Side-chain swaps in a nanobody against a bacterial hydrolase

The target is a bacterial hydrolase: MDLNGNVIYAVDFDGTLSFGRFPGVGDPNDNLFRFLKAEQERGARLILNTCRTGDDLAVAVEYCRDHGLEFEFVNENLPELIELYGGDTRKINADFYIDDKAVNPIAGHFTVVPAGFNFKKE

The starting binder is a nanobody: QVQLQESGGGLVQAGGSLRLSCAASGSISDIIRVGWYRQAPGKQRELVAAIIGVDLLKYANSVKGRFTISRDNAANTVYLQMNSLKPEDTAVYYCNVESFSDSADFQDYWGQGTQVTVSS

In silico complex, binder last:
Amino acid sequence: MDLNGNVIYAVDFDGTLSFGRFPGVGDPNDNLFRFLKAEQERGARLILNTCRTGDDLAVAVEYCRDHGLEFEFVNENLPELIELYGGDTRKINADFYIDDKAVNPIAGHFTVVPAGFNFKKE
Amino acid sequence: QVQLQESGGGLVQAGGSLRLSCAASGSISDIIRVGWYRQAPGKQRELVAAIIGVDLLKYANSVKGRFTISRDNAANTVYLQMNSLKPEDTAVYYCNVESFSDSADFQDYWGQGTQVTVSS
């Protein structure tokens, strides 16, 4: 969380937000875009966390903007958390990591977000 | 089609306690957030408390130390324990559930609300 208790998401681009072949872009993950926009409206902090650099990164940022999503930071930790912990790290500090290559060791299957409480009809 | 239903609201004197419950009429999977919001007349709906993911808790500053959100997986129920109630807590309280996964569309469920009235 940030200093005000807002959730922090680190979100990958290729295979996560865009289903295309690097360095290009493909079909958008509309479901994820809707989720992230809703979370941002509730005060969530969004970090784009991608291996893209240079012009390829600029393409990814513009692609997200064209789908109505703007990330506050790109491959950077929140400045207030860097100050709080007395330094920066290569790992992005977030509460949730959304990445098509993520493995959740607790949930027992691969998901875009961690498994949580469910309402189930017996 | 799935509906959330709040219960446990009512009239209580200042300093009193209430426990709100939220249940679903059907199955909701892949829940990312469960929360309680409130809306007083003439005001915008505001967050009261939420559980995000497994155990990440958020409270409005105005309710910290007085309210507790919890869930009971065996009963498929979310609770809001409200202690040391103040007249300023008077509002309609709404249950909210968000679901999201790689296999299902994002959904944002809201209950119909339950009135909480705190008398001085």
């Amino acid at each position: 969380m940030d200093l005000n208790g807002n959730v922090i998401y680190a979100v990958d681009f290729d295979g996560t937000l865009s289903f295309g072949r690097f360095p290009g872009v493909g079909d958008p993950n509309d479901n994820l875009f809707r989720f992230l926009k809703a979370e941002q409206e509730r005060g969530a902090r969004l970090i784009l966390n991608t291996c893209r650099t240079g012009d390829d990164l600029a393409v990814a940022v513009e692609y997200c903007r064209d789908h109505g999503l703007e990330f506050e930071f790109v491959n950077e930790n929140l400045p207030e958390l860097i100050e709080l912990y007395g330094g920066d790290t290569r790992k992005i500090n977030a509460d949730f990591y959304i990445d098509d290559k993520a493995v959740n060791p607790i949930a027992g299957h691969f998901t875009v977000v961690p498994a949580g409480f469910n309402f189930k009809k017996e | 089609q799935v509906q959330l239903q709040e219960s446990g609201g009512g009239l209580v004197q200042a300093g009193g306690s209430l426990r709100l419950s939220c249940a679903a009429s059907g199955s909701i999977s892949d829940i990312i957030r469960v929360g309680w919001y409130r809306q007083a007349p003439g005001k915008q709906r505001e967050l009261v408390a939420a559980i995000i993911g497994v155990d990440l808790l958020k409270y409005a500053n105005s309710v910290k130390g007085r309210f507790t959100i919890s869930r009971d997986n065996a009963a498929n129920t979310v609770y809001l324990q409200m202690n040391s109630l103040k007249p300023e807590d008077t509002a309609v309280y709404y249950c909210n559930v968000e679901s999201f996964s790689d296999s299902a569309d994002f959904q944002d469920y809201w209950g119909q609300g339950t009135q909480v009235t705190v008398s001085s």

Every structure and every effect on binding described here is computed rather than measured.

Round 1 makes the swaps I28L/I52G in the binder. I28 has no lasting contact with the target, while I52, in CDR2, rests against target V7 and F96. Computed binding goes down sharply, and the variant cannot be placed with confidence. Glycine probably strips away useful hydrophobic packing, though the two swaps are not tested separately. The starting design remains the incumbent, the best so far.

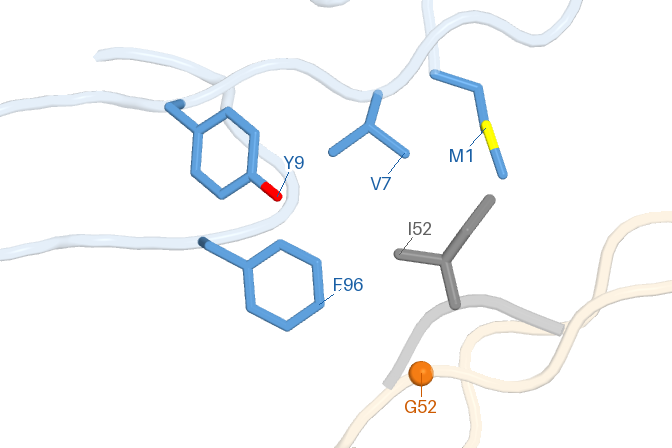
I52G near target M1, V7, Y9 and F96, with the old side chain gray, the new residue orange and target residues blue. Dashes in these pictures mark polar contacts in a single prediction; a bond that most other predictions lack is treated as absent in the text.

Round 2 tries V54D/A104G. V54 makes no steady contact, and A104, in CDR3, has a backbone hydrogen bond to target N31. The variant ranks higher and becomes the incumbent. G104 keeps that bond, and D54 grazes target H109. The binder shifts, gaining hydrogen bonds from its framework Y37 to target R42 and from its D105 to target N31, while losing some other contacts. Glycine's flexibility may let the loop settle better, but either swap could be responsible.

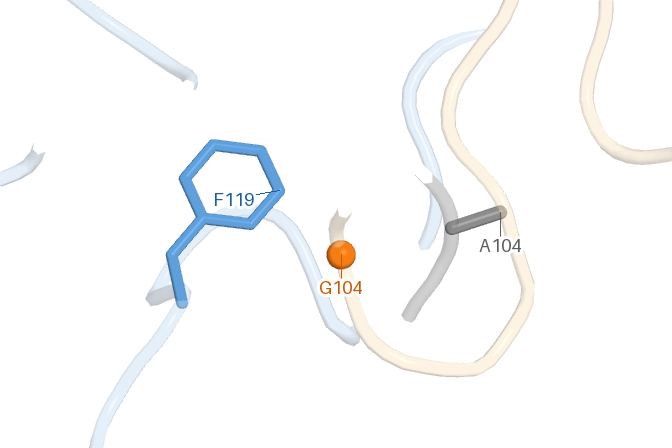
A104G, shown with target F119.

Round 3 tests L56Y/L57I/F100I. L56 lies against target M1, D95 and F96, L57 brushes target M1, and F100 sits on target N31 and F35. The predicted effect is strongly negative, so the incumbent stays. No reliable pose emerges. Two separate packing sites are reshaped together, and a poorer fit at either could account for the loss.

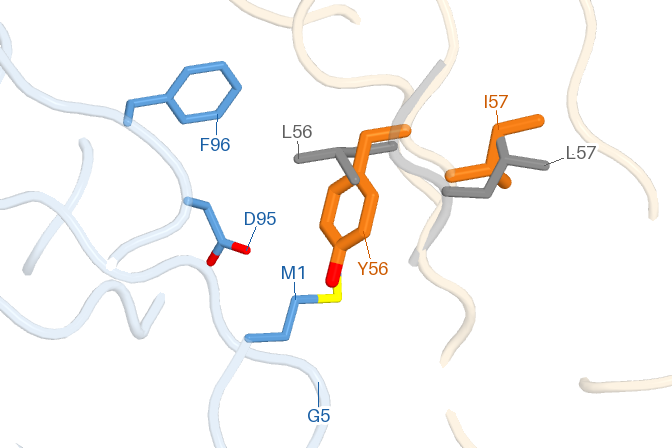
L56Y/L57I laid onto the earlier pose, beside target M1, G5, D95 and F96.

Round 4 is the single swap G104K, at the glycine whose backbone bonds to target N31. The variant is predicted to bind worse and is dropped. Its placement is uncertain, but a long, charged side chain may crowd this part of the loop or restrict its shape.

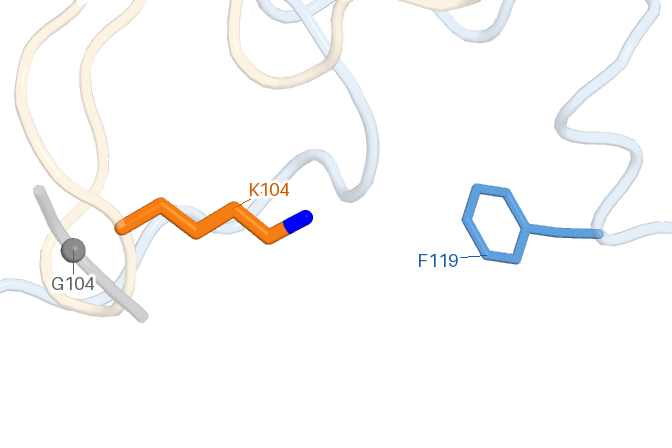
G104K, shown with target F119.

Round 5 introduces D105N/F106Y. D105 hydrogen-bonds to target N31. F106 nestles among target N31, R34, F35 and A38, with backbone hydrogen bonds to N31 and R34. The pair ranks far lower and is discarded, with no dependable model of the complex. Tyrosine's hydroxyl may be hard to bury against this helix, although removing the aspartate's charge could also matter.

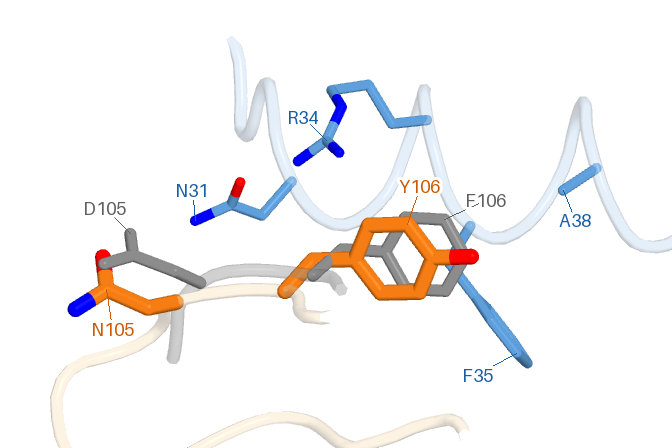
D105N/F106Y beside target N31, R34, F35 and A38.

Round 6 combines F100K/G104A/F106L. Both phenylalanines lie on the target helix carrying N31 and F35, and G104 bonds to target N31. Computed binding falls steeply, and the incumbent holds. The new contacts cannot be read with confidence. Since the starting design accommodates alanine at 104, losing the aromatic rings seems the likelier cause.

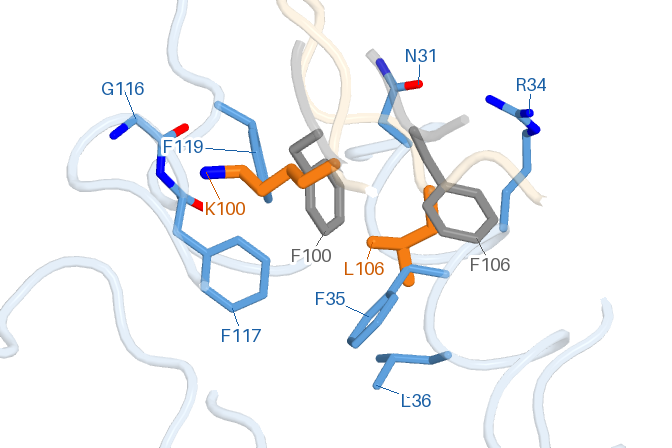
F100K/F106L laid onto the earlier pose, near target N31, R34, F35 and F117.

Round 7 makes I31Y/F100Y/F106I. Binder I31 has no steady partner, while F100 and F106 share target N31 and F35. The variant ranks lower and is not kept. In a shifted pose, Y100 lies on target F35 and A38 and hydrogen-bonds to target E39, but I106 only skims target R42, and Y31 only skims target G116. Binder Y37 and K58 lose their bonds to target R42 and N6, respectively. The new contacts apparently fail to repay these losses and the packing that F106 supplied.

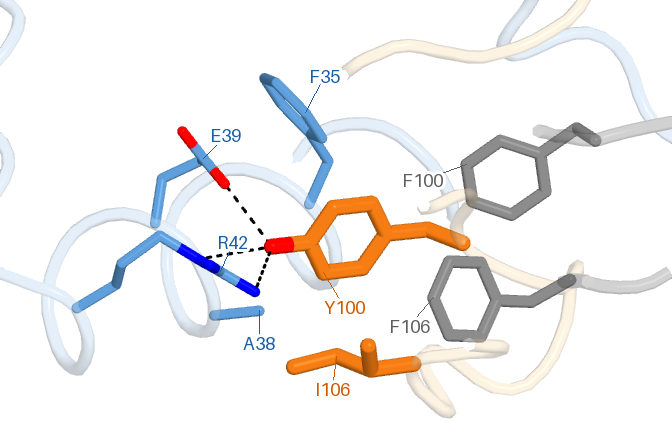
F100Y/F106I with target F35, A38, E39 and R42, the old binder laid onto the new pose.

Round 8 tries D30N/I31V in CDR1, where neither residue holds a steady contact. The predicted effect is positive, and both swaps are carried forward. The new residues do not engage the target either, but the pose shifts, and the positive charge of binder R33 no longer sits close to that of target R42. Reduced repulsion is a plausible, indirect explanation.

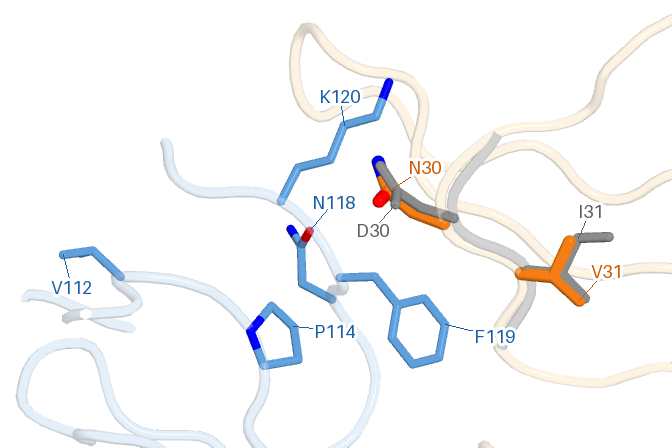
D30N/I31V with target V112, P114, N118, F119 and K120.

Round 9 tests Q107Y, at a CDR3 position with no regular target partner. Computed binding goes up, making this the new incumbent. The tyrosine finds no steady partner either, so the contacts do not explain the gain.

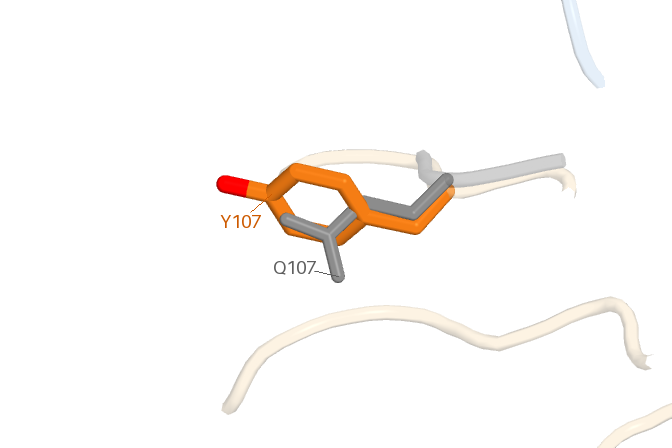
Q107Y, with no target residue near enough to draw.

Round 10 brings I52V/L56I/D105T. In the incumbent, I52 touches target V7 and F96, L56 touches target M1, D95 and F96, and D105 bonds to target N31. The variant is predicted to bind better and takes over. As the pose adjusts, V52 keeps its partners, I56 adds target V7, and T105 only brushes target N31. The beta-branched pair at 52 and 56 may fit this largely hydrophobic patch more snugly, though no single swap can be credited.

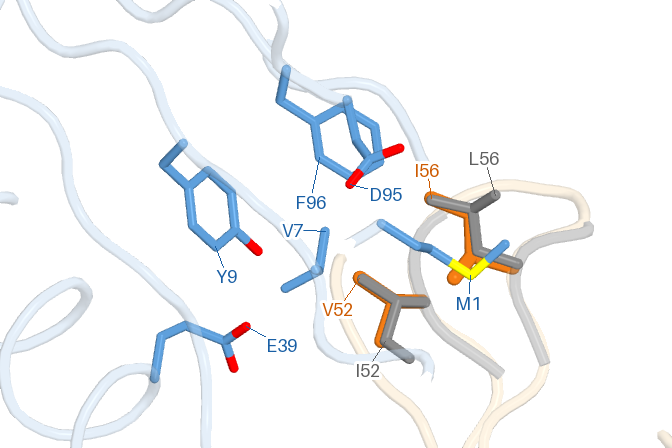
I52V/L56I among target M1, V7, Y9, D95 and F96.

Round 11 makes I56T alone, at the residue covering target M1, V7, D95 and F96. The swap is predicted to destabilize the complex greatly, so isoleucine stays. The binder moves, and T56 retains only target M1 and F96. Threonine is also beta-branched, but smaller and polar, which suggests that this site needs enough nonpolar surface and that branching alone is insufficient.

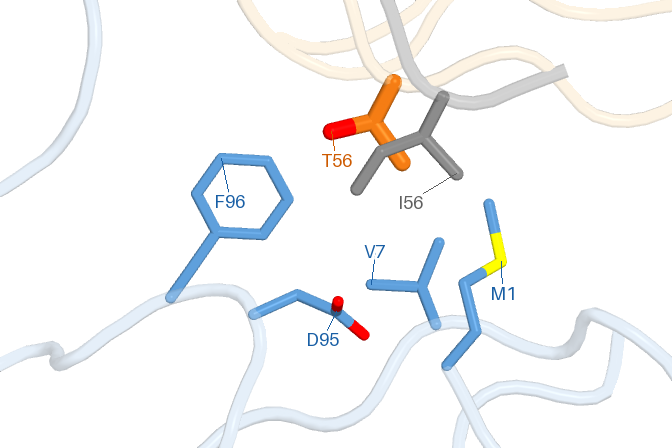
I56T beside target M1, V7, D95 and F96.

Round 12 tries V31G/G53I. V31 has no lasting contact, and G53 just reaches target F96. The pair ranks far below the incumbent and is set aside. I53 presses against target F96 and F110, but the pose shifts and binder V52 loses target F96. The added bulk may displace its neighbor, and glycine at 31 may also loosen CDR1.

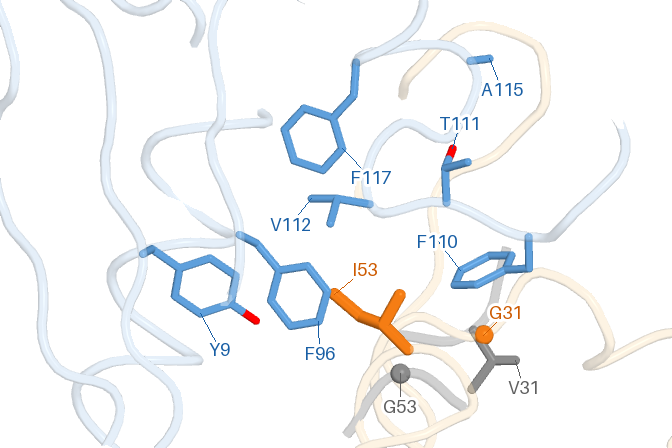
V31G/G53I with target Y9, F96, F110, V112 and F117.

Round 13 tests G104L, where the glycine now only grazes target N31. The predicted effect is strongly negative, and glycine is retained. The variant has no trustworthy pose. With both lysine and leucine disfavored, limited room or a need for backbone flexibility is a likelier explanation than charge.

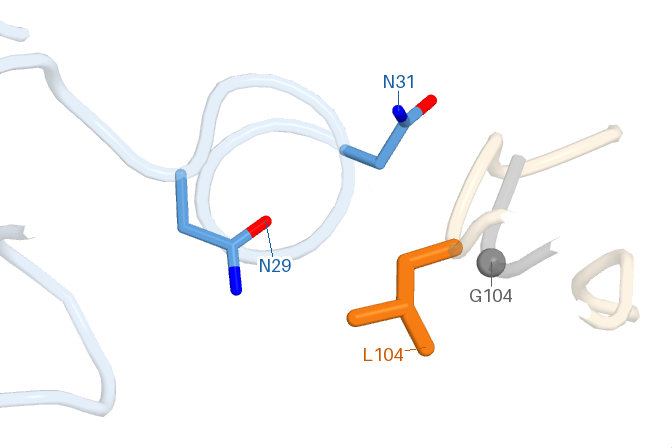
G104L laid onto the earlier pose, near target N29 and N31.

Round 14 introduces I56Y/E98H. I56 covers the patch around target V7 and F96, while E98 forms a salt bridge with target R42 and lies near the like-charged target E39. The variant is predicted to bind far worse and is rejected. How it would sit is unclear. Histidine, mostly neutral, would give up the salt bridge, and tyrosine may be too bulky at 56, but their effects cannot be separated.

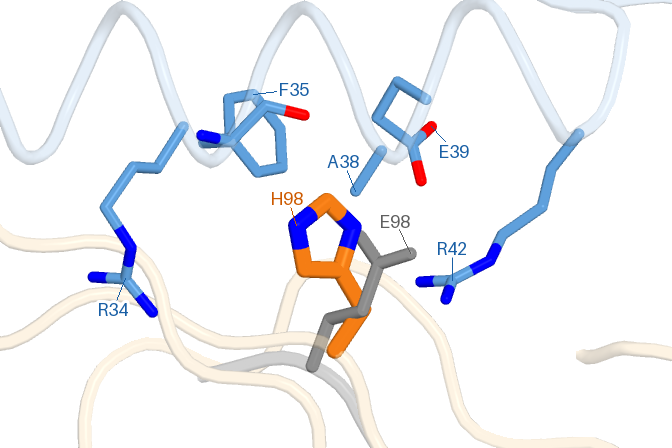
E98H laid onto the earlier pose, facing target R34, F35, A38, E39 and R42.

Round 15 makes S29G/G104T. S29 has no steady contact, and G104 lightly touches target N31. Computed binding goes down a long way, leaving the incumbent in place. In the shifted pose, G29 still lacks a partner and T104 merely brushes target N31 and A115. This fits a preference for a very small residue at 104, although S29G may contribute.

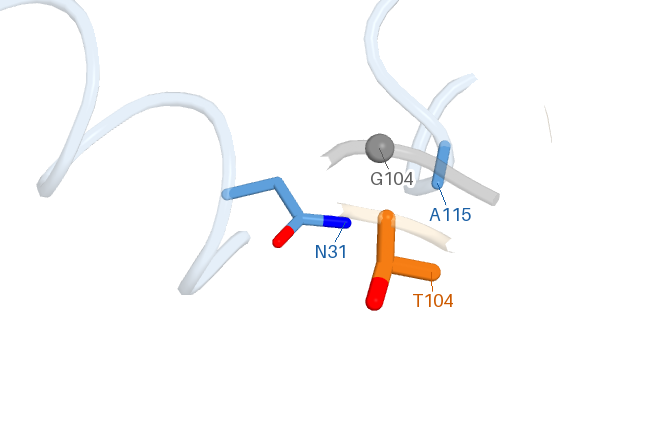
G104T with target N31 and A115, the old binder laid onto the new pose.

The best design overall comes from round 10. It carries D30N/I31V/I52V/V54D/L56I/A104G/D105T/Q107Y, ranks far higher than the start and has a confidently predicted interface.

Its sequence is: QVQLQESGGGLVQAGGSLRLSCAASGSISNVIRVGWYRQAPGKQRELVAAIVGDDILKYANSVKGRFTISRDNAANTVYLQMNSLKPEDTAVYYCNVESFSDSGTFYDYWGQGTQVTVSS

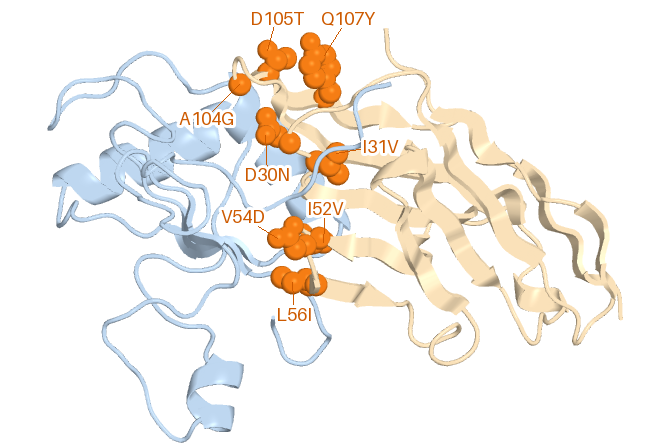
The final complex, with the target pale blue, the binder pale orange and side chains that differ from the start as orange spheres.

The predictions favor a binder that serves three parts of this target. The patch formed by target M1, V7, D95 and F96 suits aliphatic side chains, here binder V52 and I56, with binder K58 bonding to the backbone of target N4 nearby. The helix face bearing target N31, R34, F35 and A38 suits phenylalanines at binder 100 and 106, supported by binder I32, although those rings are only ever replaced alongside other swaps. The charged end of that helix takes complementary charges: binder R33 pairs with target E39, and binder E98 and D108 pair with target R42, against which binder Y37 also rests.

The predictions also favor glycine at binder 104 and, for no evident structural reason, tyrosine at 107. The clearest things to avoid are a large side chain at 104 and a small polar one at 56. Combined swaps argue more tentatively against glycine at 52, bulk at 53, tyrosine at 56 and losing the acid at 98.